Researcher: The target is the flagellar assembly factor FliW from Carboxydothermus hydrogenoformans: MFILRLFSPAFGEIEADESQIFSFPEGLPGFSHLKKFLLIRHRDNSPFFFLIAIDEPEIYFILIEPSRLLADYHVELSCEQQGLLHLSEETPVLSLNIVRIPPEAKEMIINLKAPVVFNLQEKIARQIILDADYPVRYPIPLSKVKEKADAGTK

The starting antibody Fv, numbered sequentially along each chain, is: VH: QVQLVQPGAEVKKPGTSVKLSCKASGGTFSNYAMHWVRQAPGQGLEWIGEIIPIFGTANYNQKFQGRATLTVDKSTSTAYMELSSLRSEDTAVYYCAREEYYYGSGSYYYMDVWGQGTLLTVSS VL: DIVMTQSPDSLAMSLGERVTLNCKASQSVDSYVSWYQQKPGQSPKLLIYDASNRATGVPDRFSGSGSATDFTLTISSVQAEDVADYHCQQYYSTPWTFGQGTKLEIK

Modeller: Every structure and effect discussed here is a prediction, and none rests on a binding measurement.

Researcher: With H: and L: marking the antibody's heavy and light chains, and FliW residues unprefixed, the first step puts phenylalanine in place of H:Ile54 and glycine in place of H:Tyr110. What happens?

Modeller: Predicted affinity increases, and this design becomes the template. The mutations lie in CDR-H2 and CDR-H3 respectively, but the antibody's placement is uncertain both before and after, so contacts cannot explain the gain.

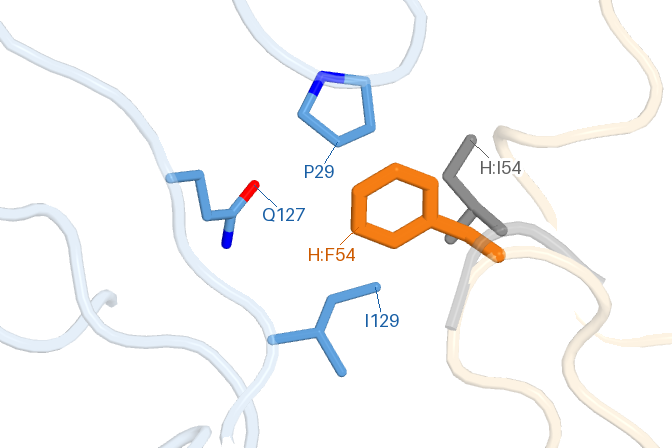
Phenylalanine in place of H:Ile54, with the old side chain gray, the new one orange, and FliW's Pro29, Gln127 and Ile129 blue. Only one of the repeated predictions is pictured each time, with dashes for its possible hydrogen bonds; the text goes by what most predictions agree on, which may be fewer bonds.

Researcher: What about isoleucine in place of H:Phe54, with leucine in place of H:Ser105?

Modeller: The pair is expected to help and is carried forward. A defined complex emerges, with the restored H:Ile54 against Pro29 and H:Leu105, in CDR-H3, against Tyr60 and Ile62. Both contacts are plausible hydrophobic matches, though their contributions cannot be separated.

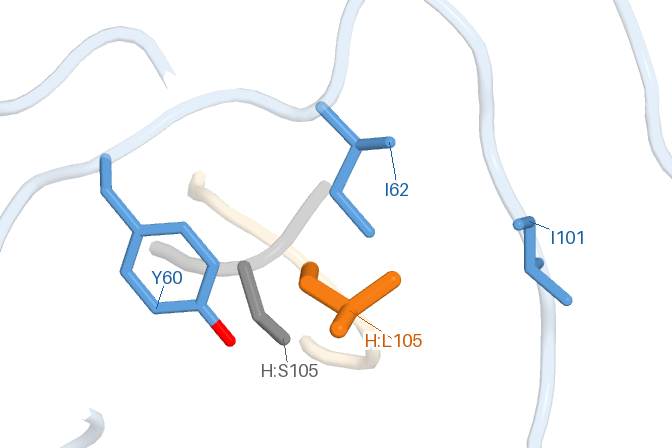
Leucine in place of H:Ser105, with FliW's Tyr60, Ile62 and Ile101.

Researcher: And tryptophan in place of H:Tyr101, with serine in place of H:Leu105?

Modeller: This is predicted to be neutral, so the template stays. In CDR-H3, the tryptophan loses the tyrosine's hydrogen bond to Asn111, keeps contact with Val136 and reaches Arg137. The serine gives up Ile62 but hydrogen-bonds to the backbone of Glu58 and Tyr60. These losses and gains may cancel.

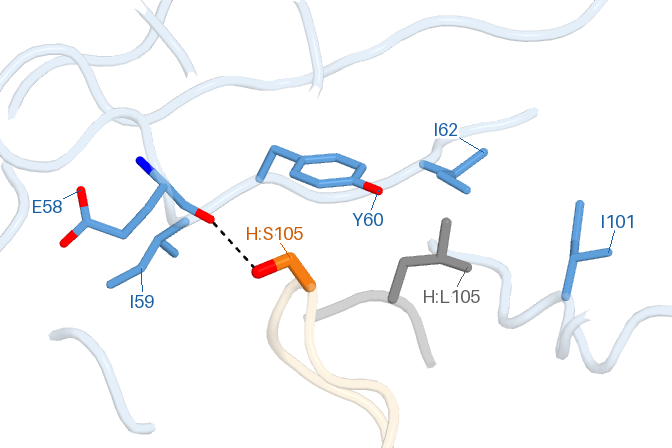
Serine in place of H:Leu105, with FliW's Glu58, Tyr60 and Ile62.

Researcher: Suppose serine in place of H:Leu105 comes with leucine in place of H:Tyr102.

Modeller: Predicted affinity probably decreases, and neither mutation is kept. H:Tyr102 lies against Phe31 and Ile98 and hydrogen-bonds to Gln127, whereas leucine finds no lasting partner. Position H:105 meanwhile trades Tyr60 and Ile62 for Phe61. The thinner CDR-H3 contact could account for a loss.

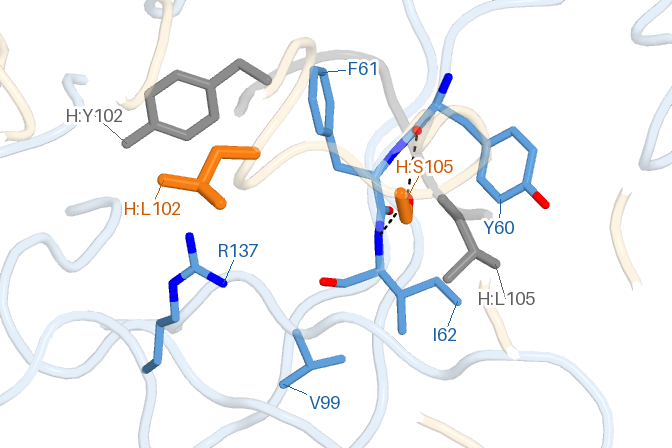
Leucine in place of H:Tyr102 and serine in place of H:Leu105, with the old binder overlaid on the new pose and FliW's Tyr60, Phe61 and Ile62 drawn.

Researcher: What comes of alanine in place of H:Asn61, arginine in place of H:Leu105 and leucine in place of L:Val33?

Modeller: The combination is predicted to be strongly deleterious and is dropped. The antibody can no longer be placed reliably. Neither the framework residue H:Asn61 nor L:Val33 in CDR-L1 steadily touches FliW in the template. A long, charged arginine may fit poorly where leucine meets Tyr60 and Ile62, but this step does not isolate it.

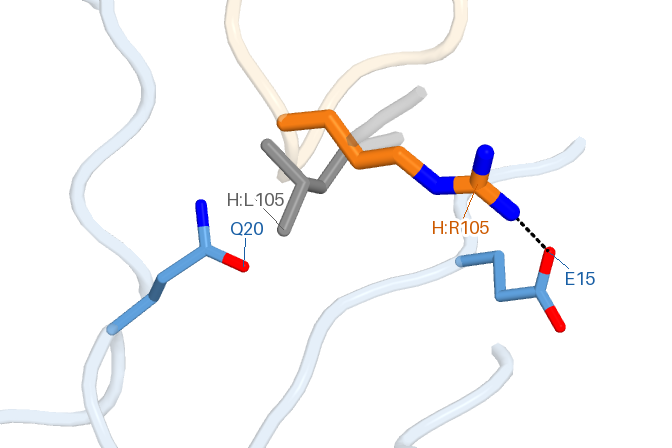
Arginine in place of H:Leu105, with the old binder overlaid on the new pose and FliW's Glu15 and Gln20 drawn.

Researcher: How about tyrosine in place of H:Phe55, with serine in place of H:Leu105?

Modeller: Together they are predicted to boost binding, and both enter the template. The CDR-H2 ring stays against Ala114, Ile129 and Val136, exchanges Gln127 for Lys113, and gains a hydrogen bond to Asn111. Tyrosine seems suited to a hydrophobic patch with a polar edge. The serine leaves Ile62, keeps Tyr60 and bonds to the Glu58 backbone, so it may contribute too. Elsewhere, H:Tyr102 loses its bond to Gln127.

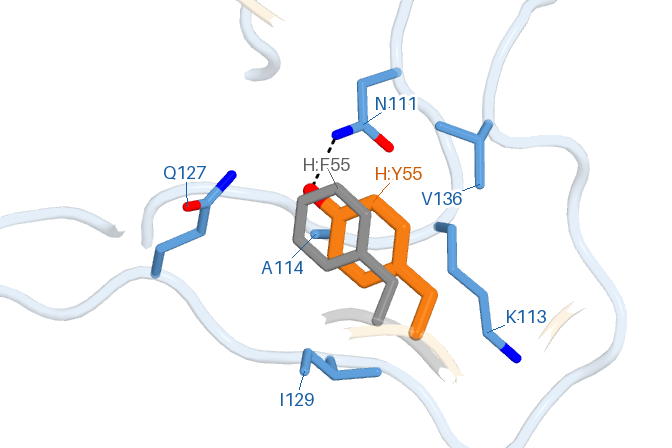
Tyrosine in place of H:Phe55, with FliW's Asn111, Lys113, Ala114, Ile129 and Val136.

Researcher: Next is histidine in place of H:Tyr102, with tryptophan in place of H:Tyr103.

Modeller: That is expected to hurt, so the template is unchanged. Position H:102 only grazes FliW either way. Where H:Tyr103 touches Phe61 and Asn111, tryptophan spreads across Ile98, Arg100, Ile109, Asn111, Val136 and Arg137. Other contacts form nearby, but H:Asn31 loses Gly30 and H:Tyr55 loses Lys113. The rearrangement may cost more than the broader contact returns.

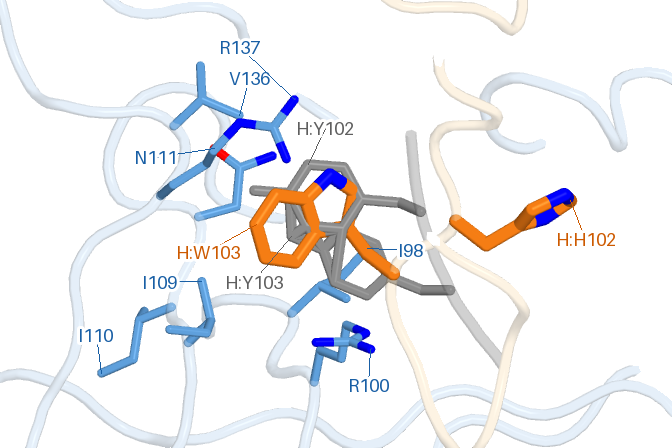
Tryptophan in place of H:Tyr103 and histidine in place of H:Tyr102, with FliW's Ile98, Arg100, Ile109 and Asn111.

Researcher: What of phenylalanine in place of H:Tyr55, aspartate in place of L:Ser93 and tyrosine in place of L:Thr94?

Modeller: Predicted affinity decreases, and the set is discarded. Phenylalanine keeps the hydrophobic patch but loses Lys113 and the hydrogen bond to Asn111. In CDR-L3, aspartate stays clear of FliW, like the serine before it, while the new tyrosine just brushes Arg137. The missing H:55 hydroxyl is a plausible cause, though the light-chain mutations may share in it.

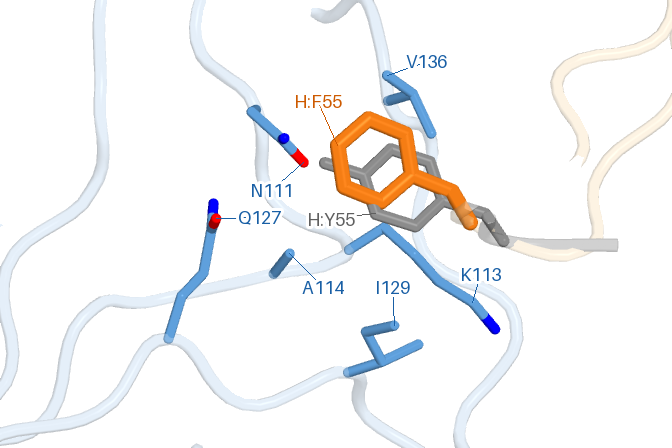
Phenylalanine in place of H:Tyr55, with FliW's Asn111, Ala114, Ile129 and Val136.

Researcher: And aspartate in place of H:Tyr103, alone?

Modeller: It is predicted to diminish binding, so tyrosine stays. Aspartate leaves Phe61 and Asn111 for Ile98, Val99 and Arg100, hydrogen-bonding to the backbone there. H:Tyr102 gains contacts, but H:Ile54 moves from Pro29 to Ile129 and H:Asn31 loses Gly30. A small, charged group is probably a poor substitute for a ring on this partly hydrophobic surface.

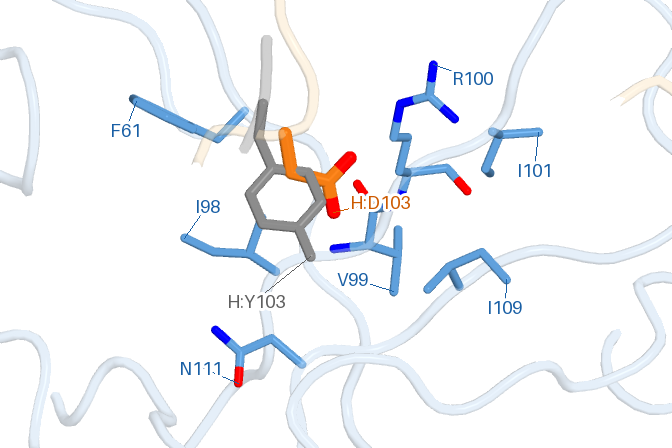
Aspartate in place of H:Tyr103, with FliW's Phe61, Ile98, Val99 and Arg100.

Researcher: Take tryptophan in place of H:Tyr55, alanine in place of H:Asn61 and leucine in place of L:Val33.

Modeller: These are predicted to be deleterious together and are not adopted. Tryptophan covers Ala114, Ile129 and Val136 but, like phenylalanine, lacks the Asn111 bond and the Lys113 contact. The other positions remain off the interface. This again suggests that tyrosine's hydroxyl matters, without isolating it.

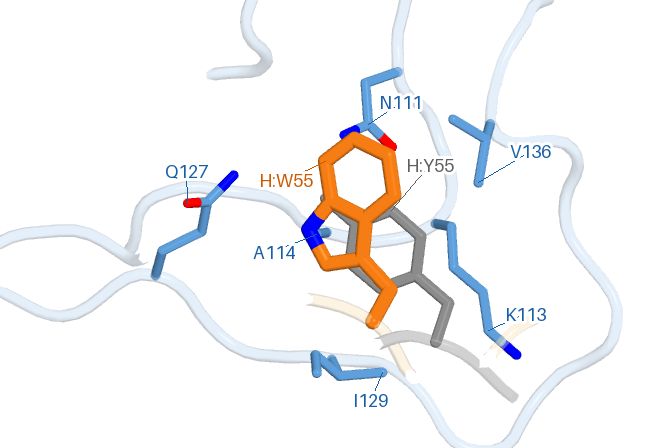
Tryptophan in place of H:Tyr55, with FliW's Asn111, Ala114, Ile129 and Val136.

Researcher: What if alanine in place of H:Asn61 joins arginine in place of L:Ser31 and tyrosine in place of L:Thr94?

Modeller: This step is predicted to be beneficial and sets a new template. In CDR-L1, serine merely skims the loop from Pro103 to Ala105. The longer arginine lies along it, forming a salt bridge with Glu104 and a hydrogen bond to the Pro103 backbone. L:Tyr94 hydrogen-bonds to Arg137, which threonine does not engage, and H:Ala61 stays away from FliW. Elsewhere, H:Ser105 gains a backbone bond with Tyr60 and L:Tyr92 meets Pro139. The added polar contacts may jointly explain the gain.

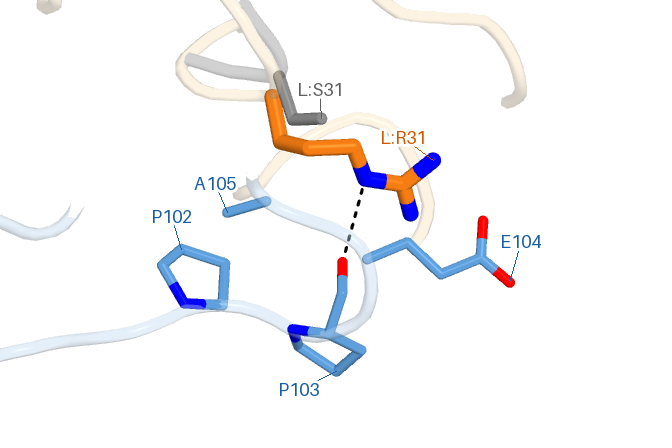
Arginine in place of L:Ser31, with FliW's Pro103, Glu104 and Ala105.

Researcher: How does histidine in place of H:Tyr102 fare with lysine in place of L:Asn53?

Modeller: Predicted affinity increases slightly, and both are retained. Neither old residue has a stable partner in the template. Histidine now rests against Phe31, and the lysine, in CDR-L2, against Pro103. Either contact could supply the small benefit.

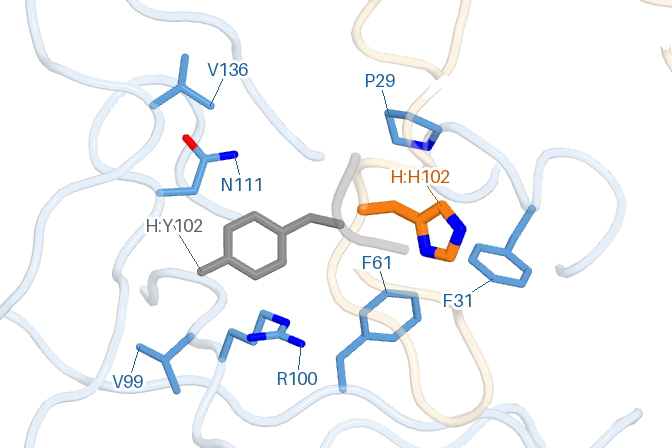
Histidine in place of H:Tyr102, with FliW's Pro29, Phe31 and Phe61.

Researcher: And tryptophan in place of H:Tyr103, by itself?

Modeller: It is predicted to be neutral, and the template keeps tyrosine, which now sits against Ile98, Arg100 and Ile109. Tryptophan retains Ile98 and turns toward Pro29, Phe61, Asn111, Ala114 and Gln127. H:Ile54 and H:Ser105 also gain contacts, but H:Asn31 and H:Tyr101 lose hydrogen bonds to FliW's backbone, which may offset the extra packing.

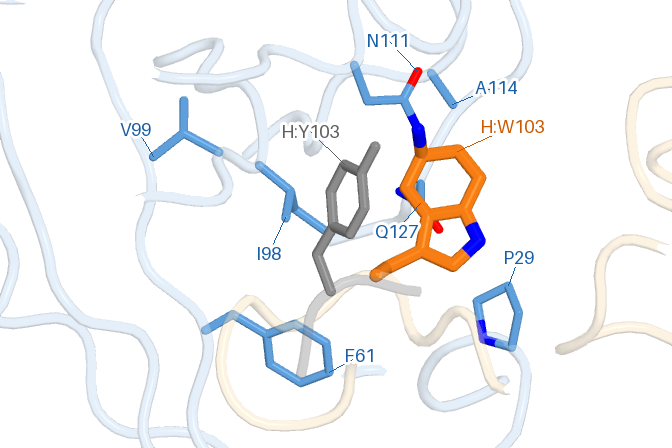
Tryptophan in place of H:Tyr103, with FliW's Pro29, Phe61, Ile98 and Asn111.

Researcher: What follows from glutamine in place of H:Asn31 and aspartate in place of H:Tyr103?

Modeller: The pair is expected to hurt and is set aside. In CDR-H1, glutamine still touches Gly30 but loses the hydrogen bond to its backbone. Aspartate lets go of Ile98, Arg100 and Ile109 without finding another partner, and neighbouring CDR-H3 residues shift toward Phe31 and Phe61. This agrees with the earlier aspartate result, though glutamine may add to the loss.

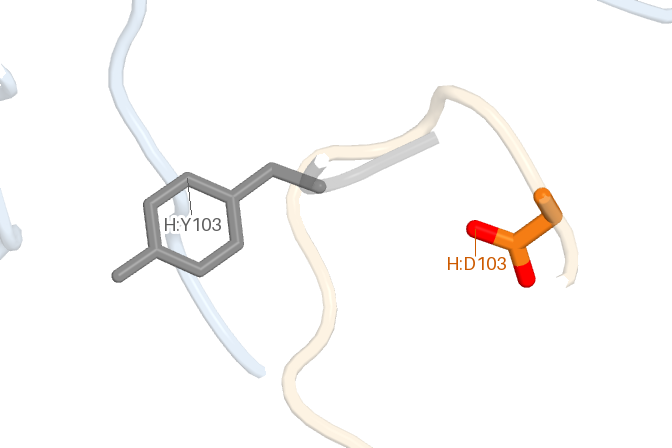
Aspartate in place of H:Tyr103, with the old binder overlaid on the new pose and no FliW residue near enough to draw.

Researcher: Consider tryptophan in place of H:Tyr103 with tyrosine in place of L:Lys53.

Modeller: Predicted affinity is about the same, so the template stands. Either residue at L:53 touches Pro103. Tryptophan keeps the partners of H:Tyr103 and adds Val99, Ile110, Asn111 and Arg137, while contacts with Pro29, Lys113 and Ala105 lapse elsewhere. The bigger ring seems to redistribute contact without improving the fit.

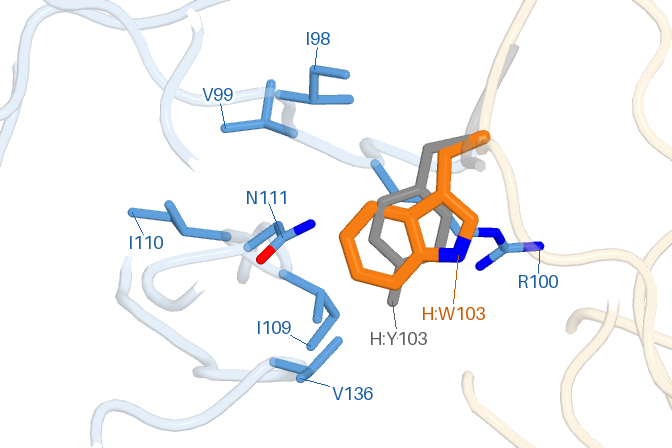
Tryptophan in place of H:Tyr103, with FliW's Ile98, Arg100, Ile109 and Asn111.

Researcher: What about methionine in place of H:Tyr101?

Modeller: It is predicted to boost binding and joins the template. Methionine stays against Arg137 but loses the tyrosine's packing and backbone hydrogen bond at Val136, and H:Asn31 loses its bond to Gly30. The contacts do not explain this gain, although a flexible side chain might settle more easily beside Arg137.

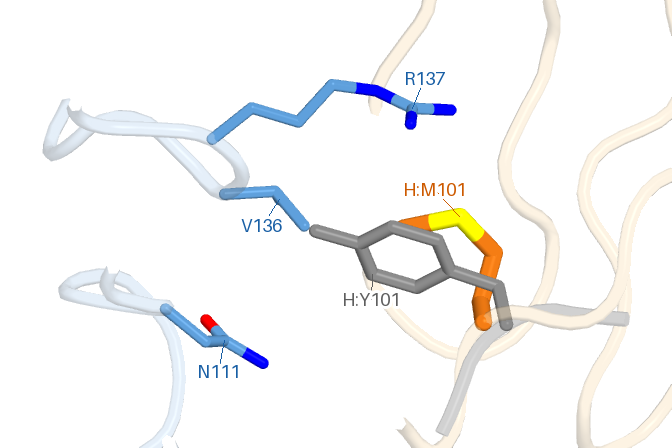
Methionine in place of H:Tyr101, with FliW's Asn111, Val136 and Arg137.

Researcher: Which design is best overall?

Modeller: That template, with a confidently modelled interface and predicted binding far better than at the start: VH: QVQLVQPGAEVKKPGTSVKLSCKASGGTFSNYAMHWVRQAPGQGLEWIGEIIPIYGTANYAQKFQGRATLTVDKSTSTAYMELSSLRSEDTAVYYCAREEMHYGSGSYYGMDVWGQGTLLTVSS VL: DIVMTQSPDSLAMSLGERVTLNCKASQSVDRYVSWYQQKPGQSPKLLIYDASKRATGVPDRFSGSGSATDFTLTISSVQAEDVADYHCQQYYSYPWTFGQGTKLEIK

It differs from the starting Fv by H:Tyr55, H:Ala61, H:Met101, H:His102, H:Gly110, L:Arg31, L:Lys53 and L:Tyr94.

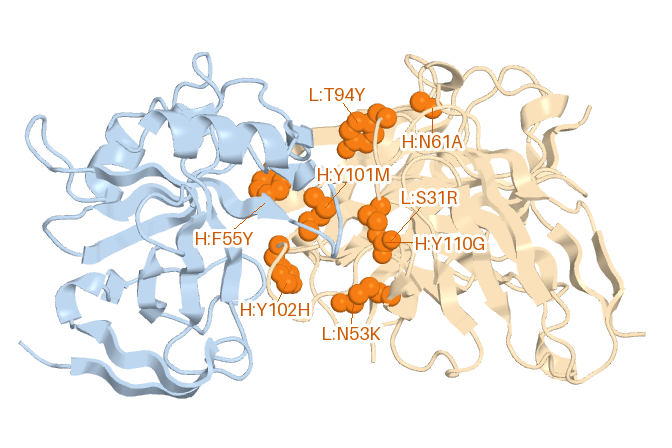
The whole final complex, with FliW pale blue, the antibody pale orange, and side chains that differ from the start as orange spheres.

Researcher: So what does FliW want from a binder?

Modeller: The predictions favor tyrosine at H:55, covering Ala114, Ile129 and Val136 while bonding to Asn111, and an aromatic ring at H:103 against Ile98, Arg100 and Ile109. They prefer methionine to tyrosine at H:101, beside Arg137. That arginine is also held by salt bridges from H:Glu50 and H:Glu99 and by the rings of L:Tyr94 and L:Trp96. Serine at H:105 suits the backbone around Glu58 and Tyr60, and histidine at H:102 meets Phe31.

On the light chain, the favored design pairs opposite charges, L:Arg31 with Glu104 and L:Asp50 with Arg100, while L:Tyr32 and L:Tyr92 hydrogen-bond to Glu107. Only H:101 and H:103 are mutated alone, so the other preferences are less certain.

The predictions argue against aspartate at H:103 and, more tentatively, against arginine at H:105, leucine at H:102 and losing the hydroxyl at H:55. Enlarging H:103 to tryptophan reaches more of FliW but brings no predicted gain.